# Residue-level determinants of predicted binding to an Ignavibacteria holo-[acyl-carrier-protein] synthase

The target is holo-[acyl-carrier-protein] synthase from Ignavibacteria, an enzyme that transfers the phosphopantetheine arm of coenzyme A onto acyl carrier protein. The binder is a 69-residue helical minibinder. No laboratory measurement supports what follows: the structures are computed, and each effect is judged by how a structure prediction model rates the interface.

Target sequence: MIVGTGVDIIEIDRIQKSIERYEDRFLNKIYTPTEIEYCSAKADKYRRFAARWAIKEAVYKALMKFDETIAWKDISVKNDSDGAPVLEELEKITRIKEMGISVHITLSHSNNYAVAMAIAEK

Starting design: EEEEEEDEEREIARAAARFGDKPIDRIEEAFIEAATSYKNGEISDSELLLIILEILLEAEEEEEEEERR

Predicted starting complex, target first:
Amino acid sequence: MIVGTGVDIIEIDRIQKSIERYEDRFLNKIYTPTEIEYCSAKADKYRRFAARWAIKEAVYKALMKFDETIAWKDISVKNDSDGAPVLEELEKITRIKEMGISVHITLSHSNNYAVAMAIAEK
Amino acid sequence: EEEEEEDEEREIARAAARFGDKPIDRIEEAFIEAATSYKNGEISDSELLLIILEILLEAEEEEEEEERR
């Protein structure tokens, strides 16, 4: 049974401009060290940062009815052995799973936009 | 308009809380413009969050500069 959904879209250029202006101050507010290390190592790093912003927002929207205190850094994206994005099982994500809730994420992007979707099911 | 501003203040406070910051006691014109653009459908909720964060980061930089004086 689907119990939550979330979607988000963001312009890659907007994320790029914020990172260029505020650098670590922006990054450390939103992203975990794992995410910063991964995205910063990529040639298309701003697209990857934008995708993670979109994933985090989509996941928040899908889960907020269960825990409104979920913050940006409580949602951390890593890649599995097949390269697919998955949520790192940090404290609050683990608690959601202990409630019997599975979270599924996906993303897509073009030259200009990143979009992400999250589905919470029980 | 007065009700619109109160709704905008609630949206701004909700957005700021998402970043772990204290609620904003004072509303700046830039916050109000961003919230109005969001309510008019001119920017997305994601863009509103980004703008709110940028304004908060500017305020932190100014506060840190004042503390070093």

The site on the target combines grease with charge. One stretch of helix offers I15, Y22, F26 and I30 beside the basic R14, R21, R25 and K29. A second region supplies W53, E57, Y60, K61 and W72, and the strand residues D8, I9 and I10 lie at the edge. The binder meets this surface mostly with its helix 3, helped by R18 and F19 at the end of helix 1 and by D21 in the loop that follows. In each trial, replacements are made on the current lead, which at the outset is the starting design.

## 1. R18Y + I51R

The trial combines R18Y on helix 1 with I51R on helix 3. Predicted binding is far weaker, and the starting design remains the current lead. Binder R18 forms a salt bridge with target E57, packs on Y60 and W72, and makes a backbone H-bond to W72; I51 only grazes target R14. The variant has no reliably placed complex, so its new contacts cannot be read. One possible factor is that R51 brings a positive charge towards target R14, which is also positive.

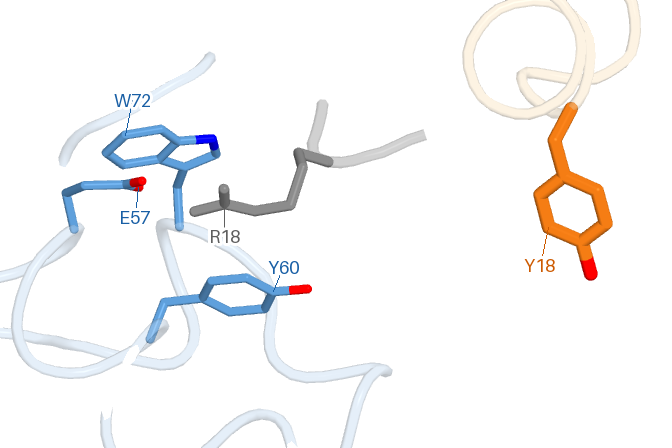
Close-up of R18Y laid onto the earlier design's pose, with the old side chain gray, the new one orange and target residues E57, Y60 and W72 blue. Here and below, any dashes link polar atoms that lie close in one sampled model; some don't hold up in repeat predictions, and the text doesn't count them.

## 2. S46Y + L57Q

Two helix 3 positions change, S46Y and L57Q. The variant ranks far lower than the current lead and is not carried forward. Binder S46 H-bonds to target D8 and W53, while L57 packs among Y22, R25, F26 and K29. The model does not settle on a placement for the variant. Glutamine is polar where leucine is greasy, which probably suits the surface around Y22 and F26 less well, though S46Y may share the blame.

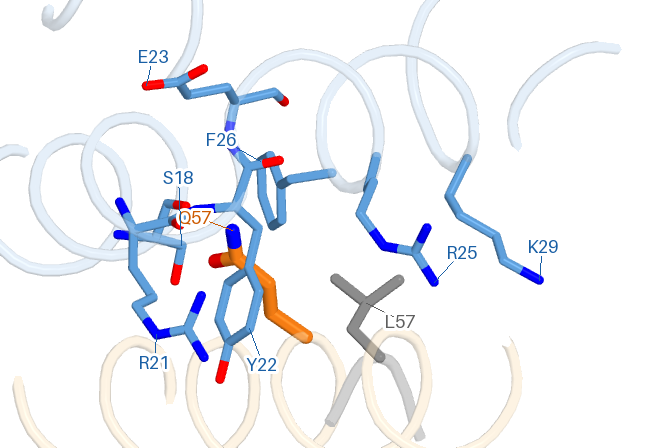
Close-up of L57Q laid onto the earlier design's pose, with target residues including Y22, R25, F26 and K29.

## 3. F19L + L53F

Here F19L on helix 1 is paired with L53F on helix 3. By the model, the variant is much less likely to bind, and the lead stands. Binder F19 packs on target I30 and W72; L53 packs on F26, K29 and I30. No trustworthy pose shows what replaces these contacts. Leucine lacks the aromatic ring that phenylalanine sets against W72, a plausible loss, but the trial cannot separate it from the bulkier side chain at 53.

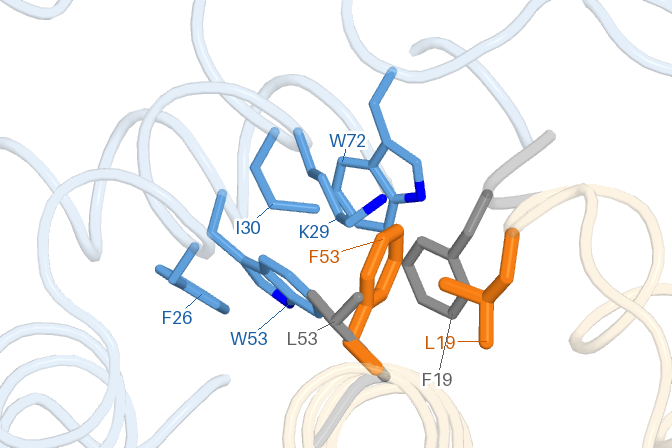
Close-up of L53F and F19L, with target residues F26, K29, I30, W53 and W72.

## 4. L50I

L50I, on helix 3, is a single replacement. Predicted affinity is higher, and L50I joins the current lead. Binder L50 packs on target R14, I15, F26 and W53; I50 keeps only R14 and W53. Nearby, S46 now packs on W53 and E47 on R14, and R18 has a backbone-to-backbone H-bond with W72. Both side chains are greasy and equal in size, differing only in where they branch, so the contacts give no clear reason for the gain.

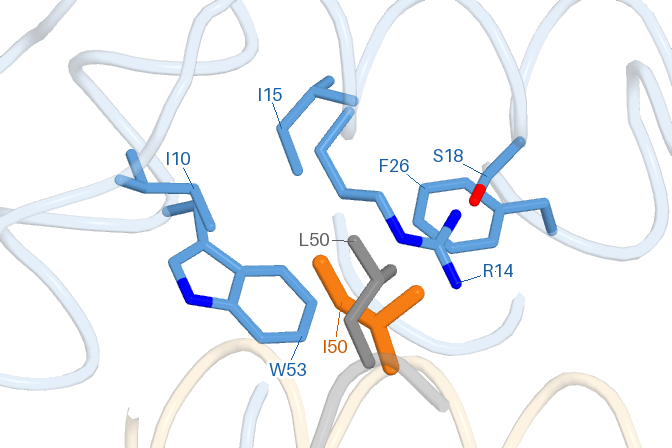
Close-up of L50I, with target residues I10, R14, I15, S18, F26 and W53.

## 5. F19Q + E60Y

F19Q on helix 1 is tried with E60Y on helix 3. Predicted binding is greatly reduced; neither replacement is kept. In the lead, F19 rests against target I30 and W72, and E60 forms salt bridges with R25 and K29. The variant's position on the target is uncertain. A polar glutamine is likely a poor partner for I30 and W72, but E60Y also removes a useful negative charge, and the two effects are not separated.

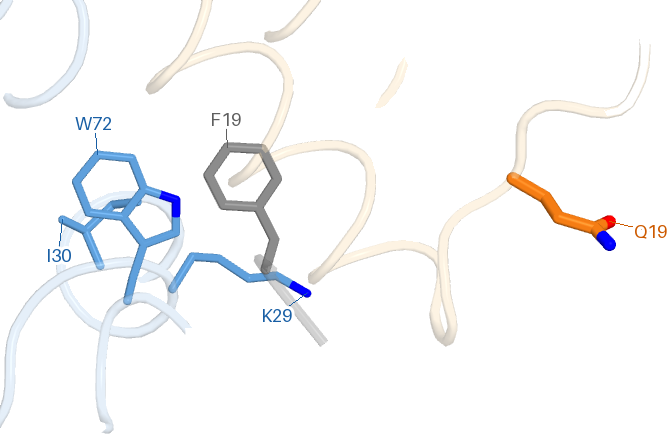
Close-up of F19Q laid onto the earlier design's pose, with target residues K29, I30 and W72.

## 6. D45R + E61M

Two acidic residues of helix 3 are replaced, by D45R and E61M. Predicted binding is stronger, and both changes enter the current lead. Binder D45 has a salt bridge with target K61 but lies close to the like charges of D8 and E57. R45 instead pairs with E57, at the price of sitting near K61. M61 gives up E61's salt bridges with R21 and R25 while still packing on Y22 and R25. Relief of the repulsion around E57 may contribute, although the pair shares the credit.

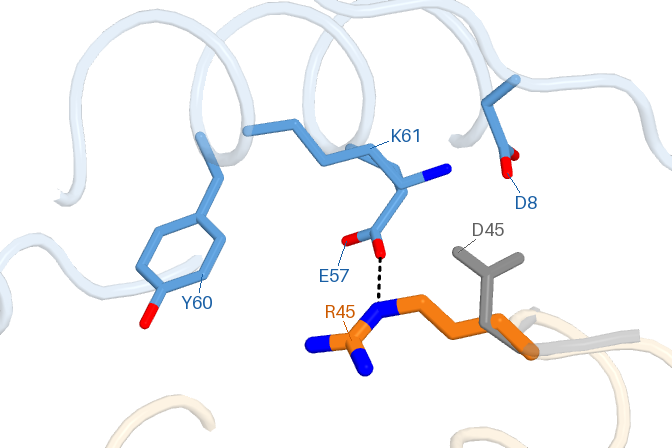
Close-up of D45R, with target residues D8, E57, Y60 and K61.

## 7. R18I + D21M + E54L

Three charged residues become greasy: R18I, D21M and E54L. Predicted binding is essentially unchanged, and the lead is retained without them. I18 keeps the packing on target Y60 and W72 and the backbone H-bond with W72, but loses the salt bridge with E57. M21 packs on K29 where D21 formed a salt bridge. L54 drops a salt bridge with R14 and an H-bond to S18, keeps Y22 and adds F26. The extra greasy contact may offset the lost polar ones.

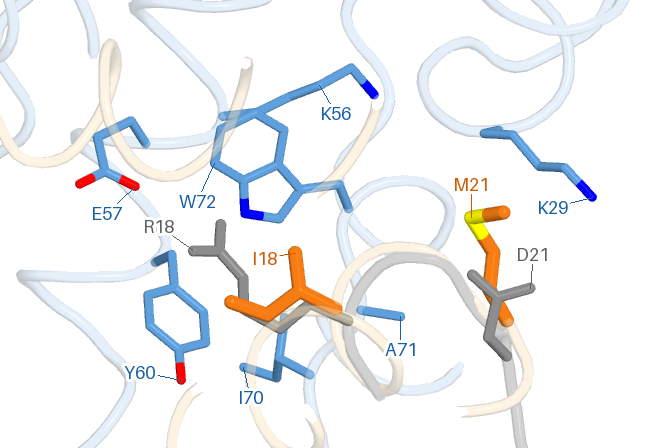
Close-up of R18I and D21M, with target residues including K29, E57, Y60 and W72.

## 8. R18F + E47S + E58P

R18F sits on helix 1, E47S and E58P on helix 3. The variant falls far below the current lead in predicted affinity and is set aside. Binder E47 forms a salt bridge with target R14 and packs on it; E58 has a salt bridge with R21 and both H-bonds to and packs on Y22. The variant's complex is not modelled with confidence. Proline disfavors the middle of a helix, so P58 may disturb the very segment that carries most contacts, but the three changes are not tested apart.

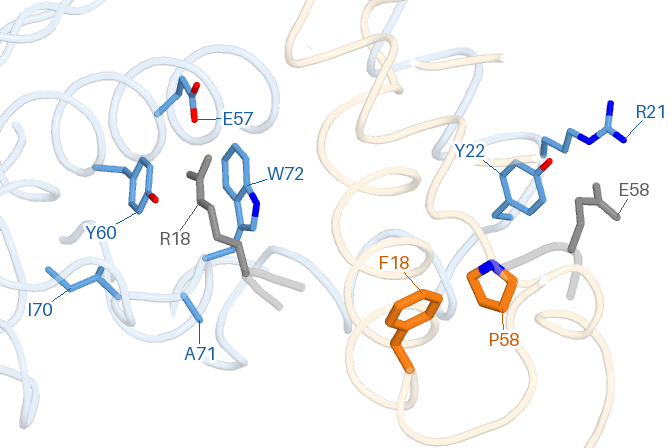
Close-up of R18F and E58P laid onto the earlier design's pose, with target residues including R21, Y22, E57 and W72.

## 9. R14Q + L57A + E60L

The replacements are R14Q on the binder's helix 1 and L57A and E60L on helix 3. The model ranks this combination much lower, and the lead does not change. Binder R14 makes only marginal contact with target Y60, M64 and E68. L57 packs on Y22, R25, F26 and K29, and E60 has a salt bridge with K29. The new arrangement is unresolved. Alanine is probably too small to fill leucine's place, though the other two changes could also matter.

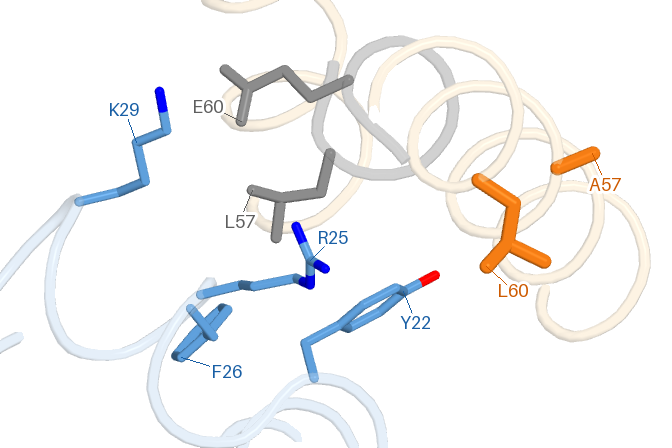
Close-up of L57A and E60L laid onto the earlier design's pose, with target residues Y22, R25, F26 and K29.

## 10. R45N + E47K + I50N

Three neighbors on helix 3 change: R45N, E47K and I50N. Predicted binding is much weaker, so none is adopted. In the lead, R45 pairs with target E57, E47 pairs with R14, and I50 packs on R14 and W53. No dependable pose emerges for the variant. K47 would place a positive charge beside the positive R14, a likely penalty, but losses at 45 and 50 may add to it.

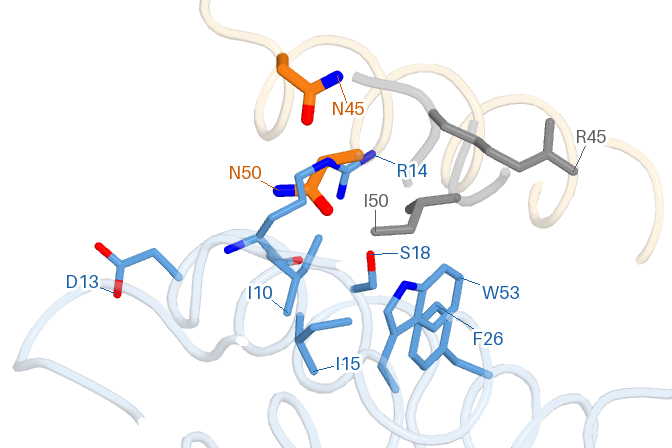
Close-up of I50N and R45N laid onto the earlier design's pose, with target residues including R14, I15, F26 and W53.

## 11. F19M + S46N + M61L

This trial joins F19M on helix 1 to S46N and M61L on helix 3. It is far less likely to bind, by the model, and the lead holds. M19 keeps no lasting contact with the target, whereas F19 packs on I30 and W72. N46 retains the H-bonds to D8 and W53, adds one to the backbone of I9, and packs on I10 and W53. L61 packs on R25 but no longer on Y22, and R18 loses its backbone H-bond with W72. The emptied contact at 19 is a likely contributor, though not an isolated one.

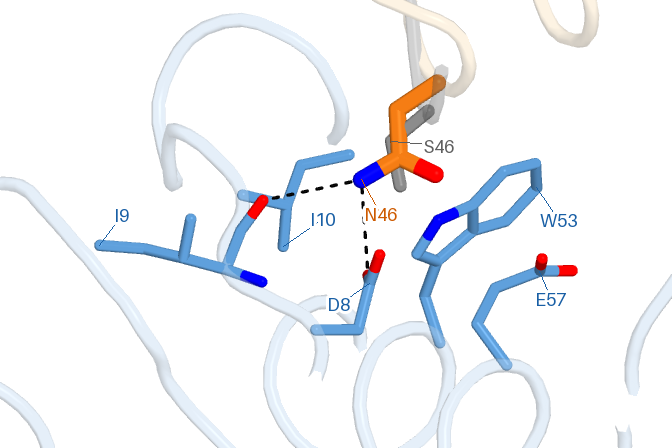
Close-up of S46N, with target residues D8, I9, I10, W53 and E57.

## 12. R14F + F19S

Both replacements, R14F and F19S, lie on the binder's helix 1. Predicted affinity is far lower, and the current lead is kept. Binder R14 is only marginally in contact with target Y60, M64 and E68, while F19 packs on I30 and W72. The variant is not confidently docked. Serine is small and polar, so it probably cannot replace the phenylalanine's greasy contact; what F14 contributes is unknown.

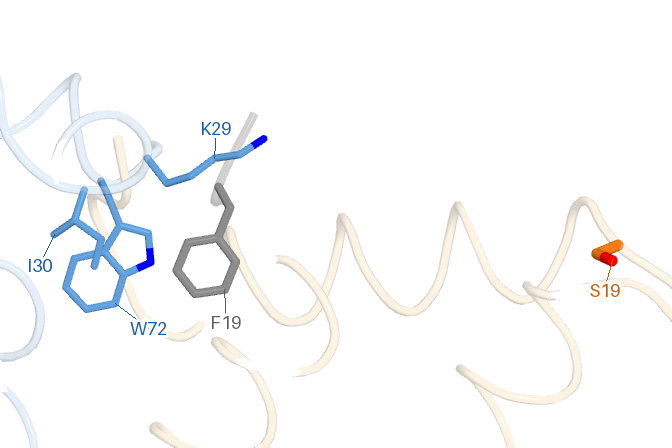
Close-up of F19S laid onto the earlier design's pose, with target residues K29, I30 and W72.

## 13. E11L + D21E + S46N

E11L on helix 1, D21E in the loop and S46N on helix 3 are tried together. Predicted binding is improved by a large margin, and all three enter the current lead. Position 11 has no steady target contact before or after. E21 preserves the salt bridge with target K29. N46 keeps the H-bonds to D8 and W53, gains one to the backbone of I9, and packs on I10 as well as W53. Asparagine's larger polar side chain may help here, but the trial does not divide the gain among the three.

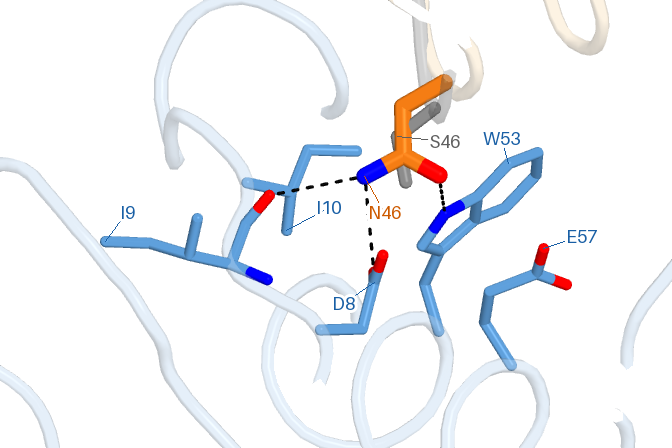
Close-up of S46N, with target residues D8, I9, I10, W53 and E57.

## 14. R14L + F31H

R14L on the binder's helix 1 is combined with F31H on helix 2. The variant ranks lower, and the lead remains. Binder R14 has slight contact with target Y60, M64 and E68, which L14 does not hold. Position 31 has no steady target contact with either side chain. The contacts therefore explain little of the drop. Histidine is more polar than phenylalanine, so an effect within the binder itself is possible.

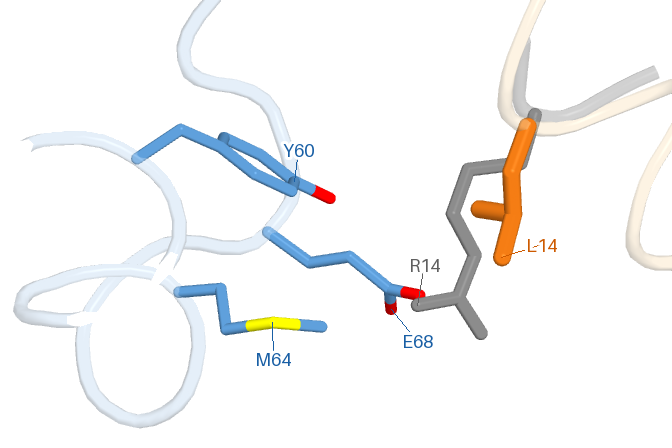
Close-up of R14L, with target residues Y60, M64 and E68.

## 15. E47Q + E54H + E64W

Three glutamates of helix 3 are replaced, by E47Q, E54H and E64W. Predicted binding is drastically reduced, and the lead is unaltered. E47 and E54 both form salt bridges with target R14; E54 also H-bonds to S18 and packs on Y22, and E64 pairs with R25. The variant's contacts cannot be read with confidence. Each replacement removes a negative charge facing a target arginine, which probably matters in sum, but no single position can be held responsible.

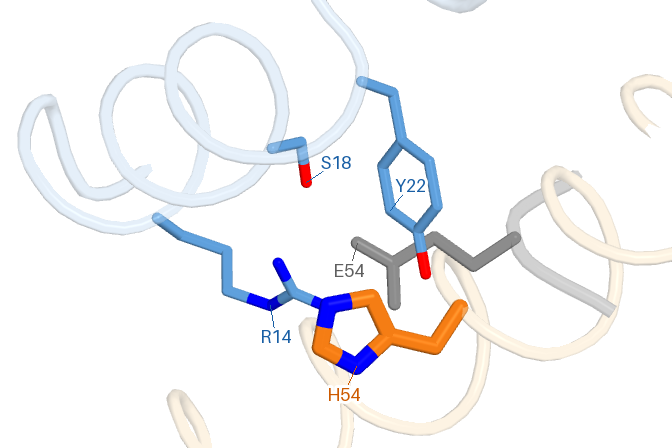
Close-up of E54H laid onto the earlier design's pose, with target residues R14, S18 and Y22.

## 16. F19M

F19M is tested alone on helix 1. Predicted affinity is far lower, and F19 stays in the lead. M19 still packs on target W72 but loses I30, while the neighboring L53 picks up contact with W72. Methionine is greasy but flexible and not aromatic, so it may not replace the broad, rigid face of phenylalanine. Because nothing else changes, the predicted loss belongs to this replacement.

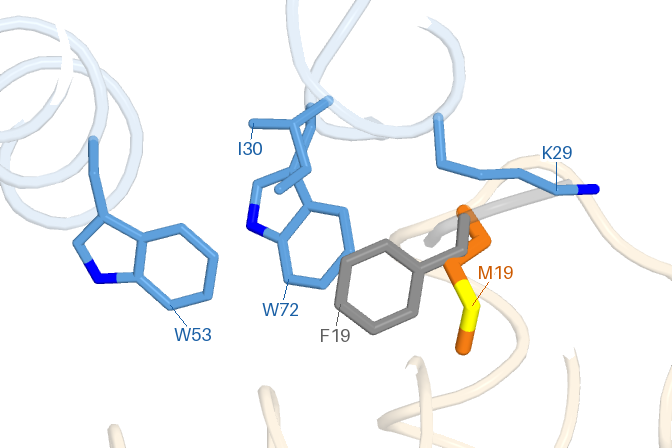
Close-up of F19M, with target residues K29, I30, W53 and W72.

## The best design

The best design overall is the lead established in trial 13. It carries E11L, D21E, D45R, S46N, L50I and E61M, and its predicted binding is far stronger than that of the starting design.

Best design: EEEEEEDEERLIARAAARFGEKPIDRIEEAFIEAATSYKNGEISRNELLIIILEILLEAEMEEEEEERR

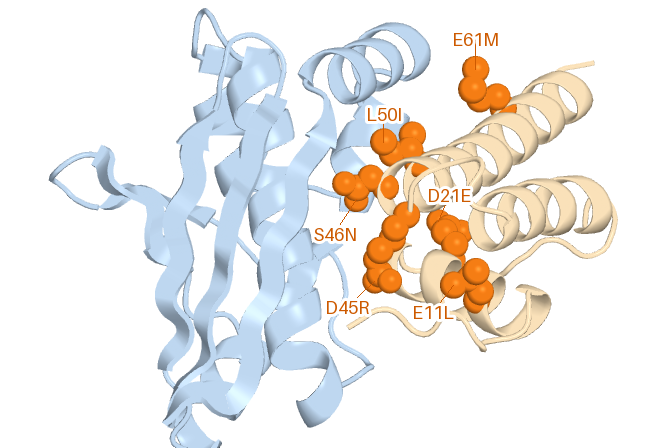
The whole final complex, with the target pale blue, the binder pale orange and the side chains that differ from the start shown as orange spheres.

## What this target wants from a binder

The predictions favor an aromatic side chain at binder position 19, against target I30 and W72. This is the firmest lesson: F19M fails alone, and leucine, glutamine and serine all rank far lower in company. On helix 3, greasy side chains are favored at 53 and 57, where they cover F26 and its surroundings. Polar or small residues at 57 do poorly, though never tested singly. At 50, isoleucine is preferred to leucine in a clean comparison.

Around this core, the predictions favor glutamates at 47, 58, 60 and 64, facing target R14, R21, K29 and R25. Their replacements appear only in losing combinations, so the value of each one is uncertain. Charge is not needed everywhere: M61 belongs to an improved pair, and R18 and E54 tolerate greasy replacements in the company of D21M. Near target E57, a positive residue at 45 looks better than a negative one, and asparagine at 46 suits the polar edge formed by D8 and the backbone of I9. Both come from combined trials, and N46 does not rescue a design that has lost F19.

What to avoid, by the same predictions, is a non-aromatic residue at 19, and probably positive charge beside target R14, proline within helix 3, and the removal of several acidic residues at once. Binder R14 also deserves caution: all three of its replacements appear in lower-ranked variants, although its slight contacts do not explain why.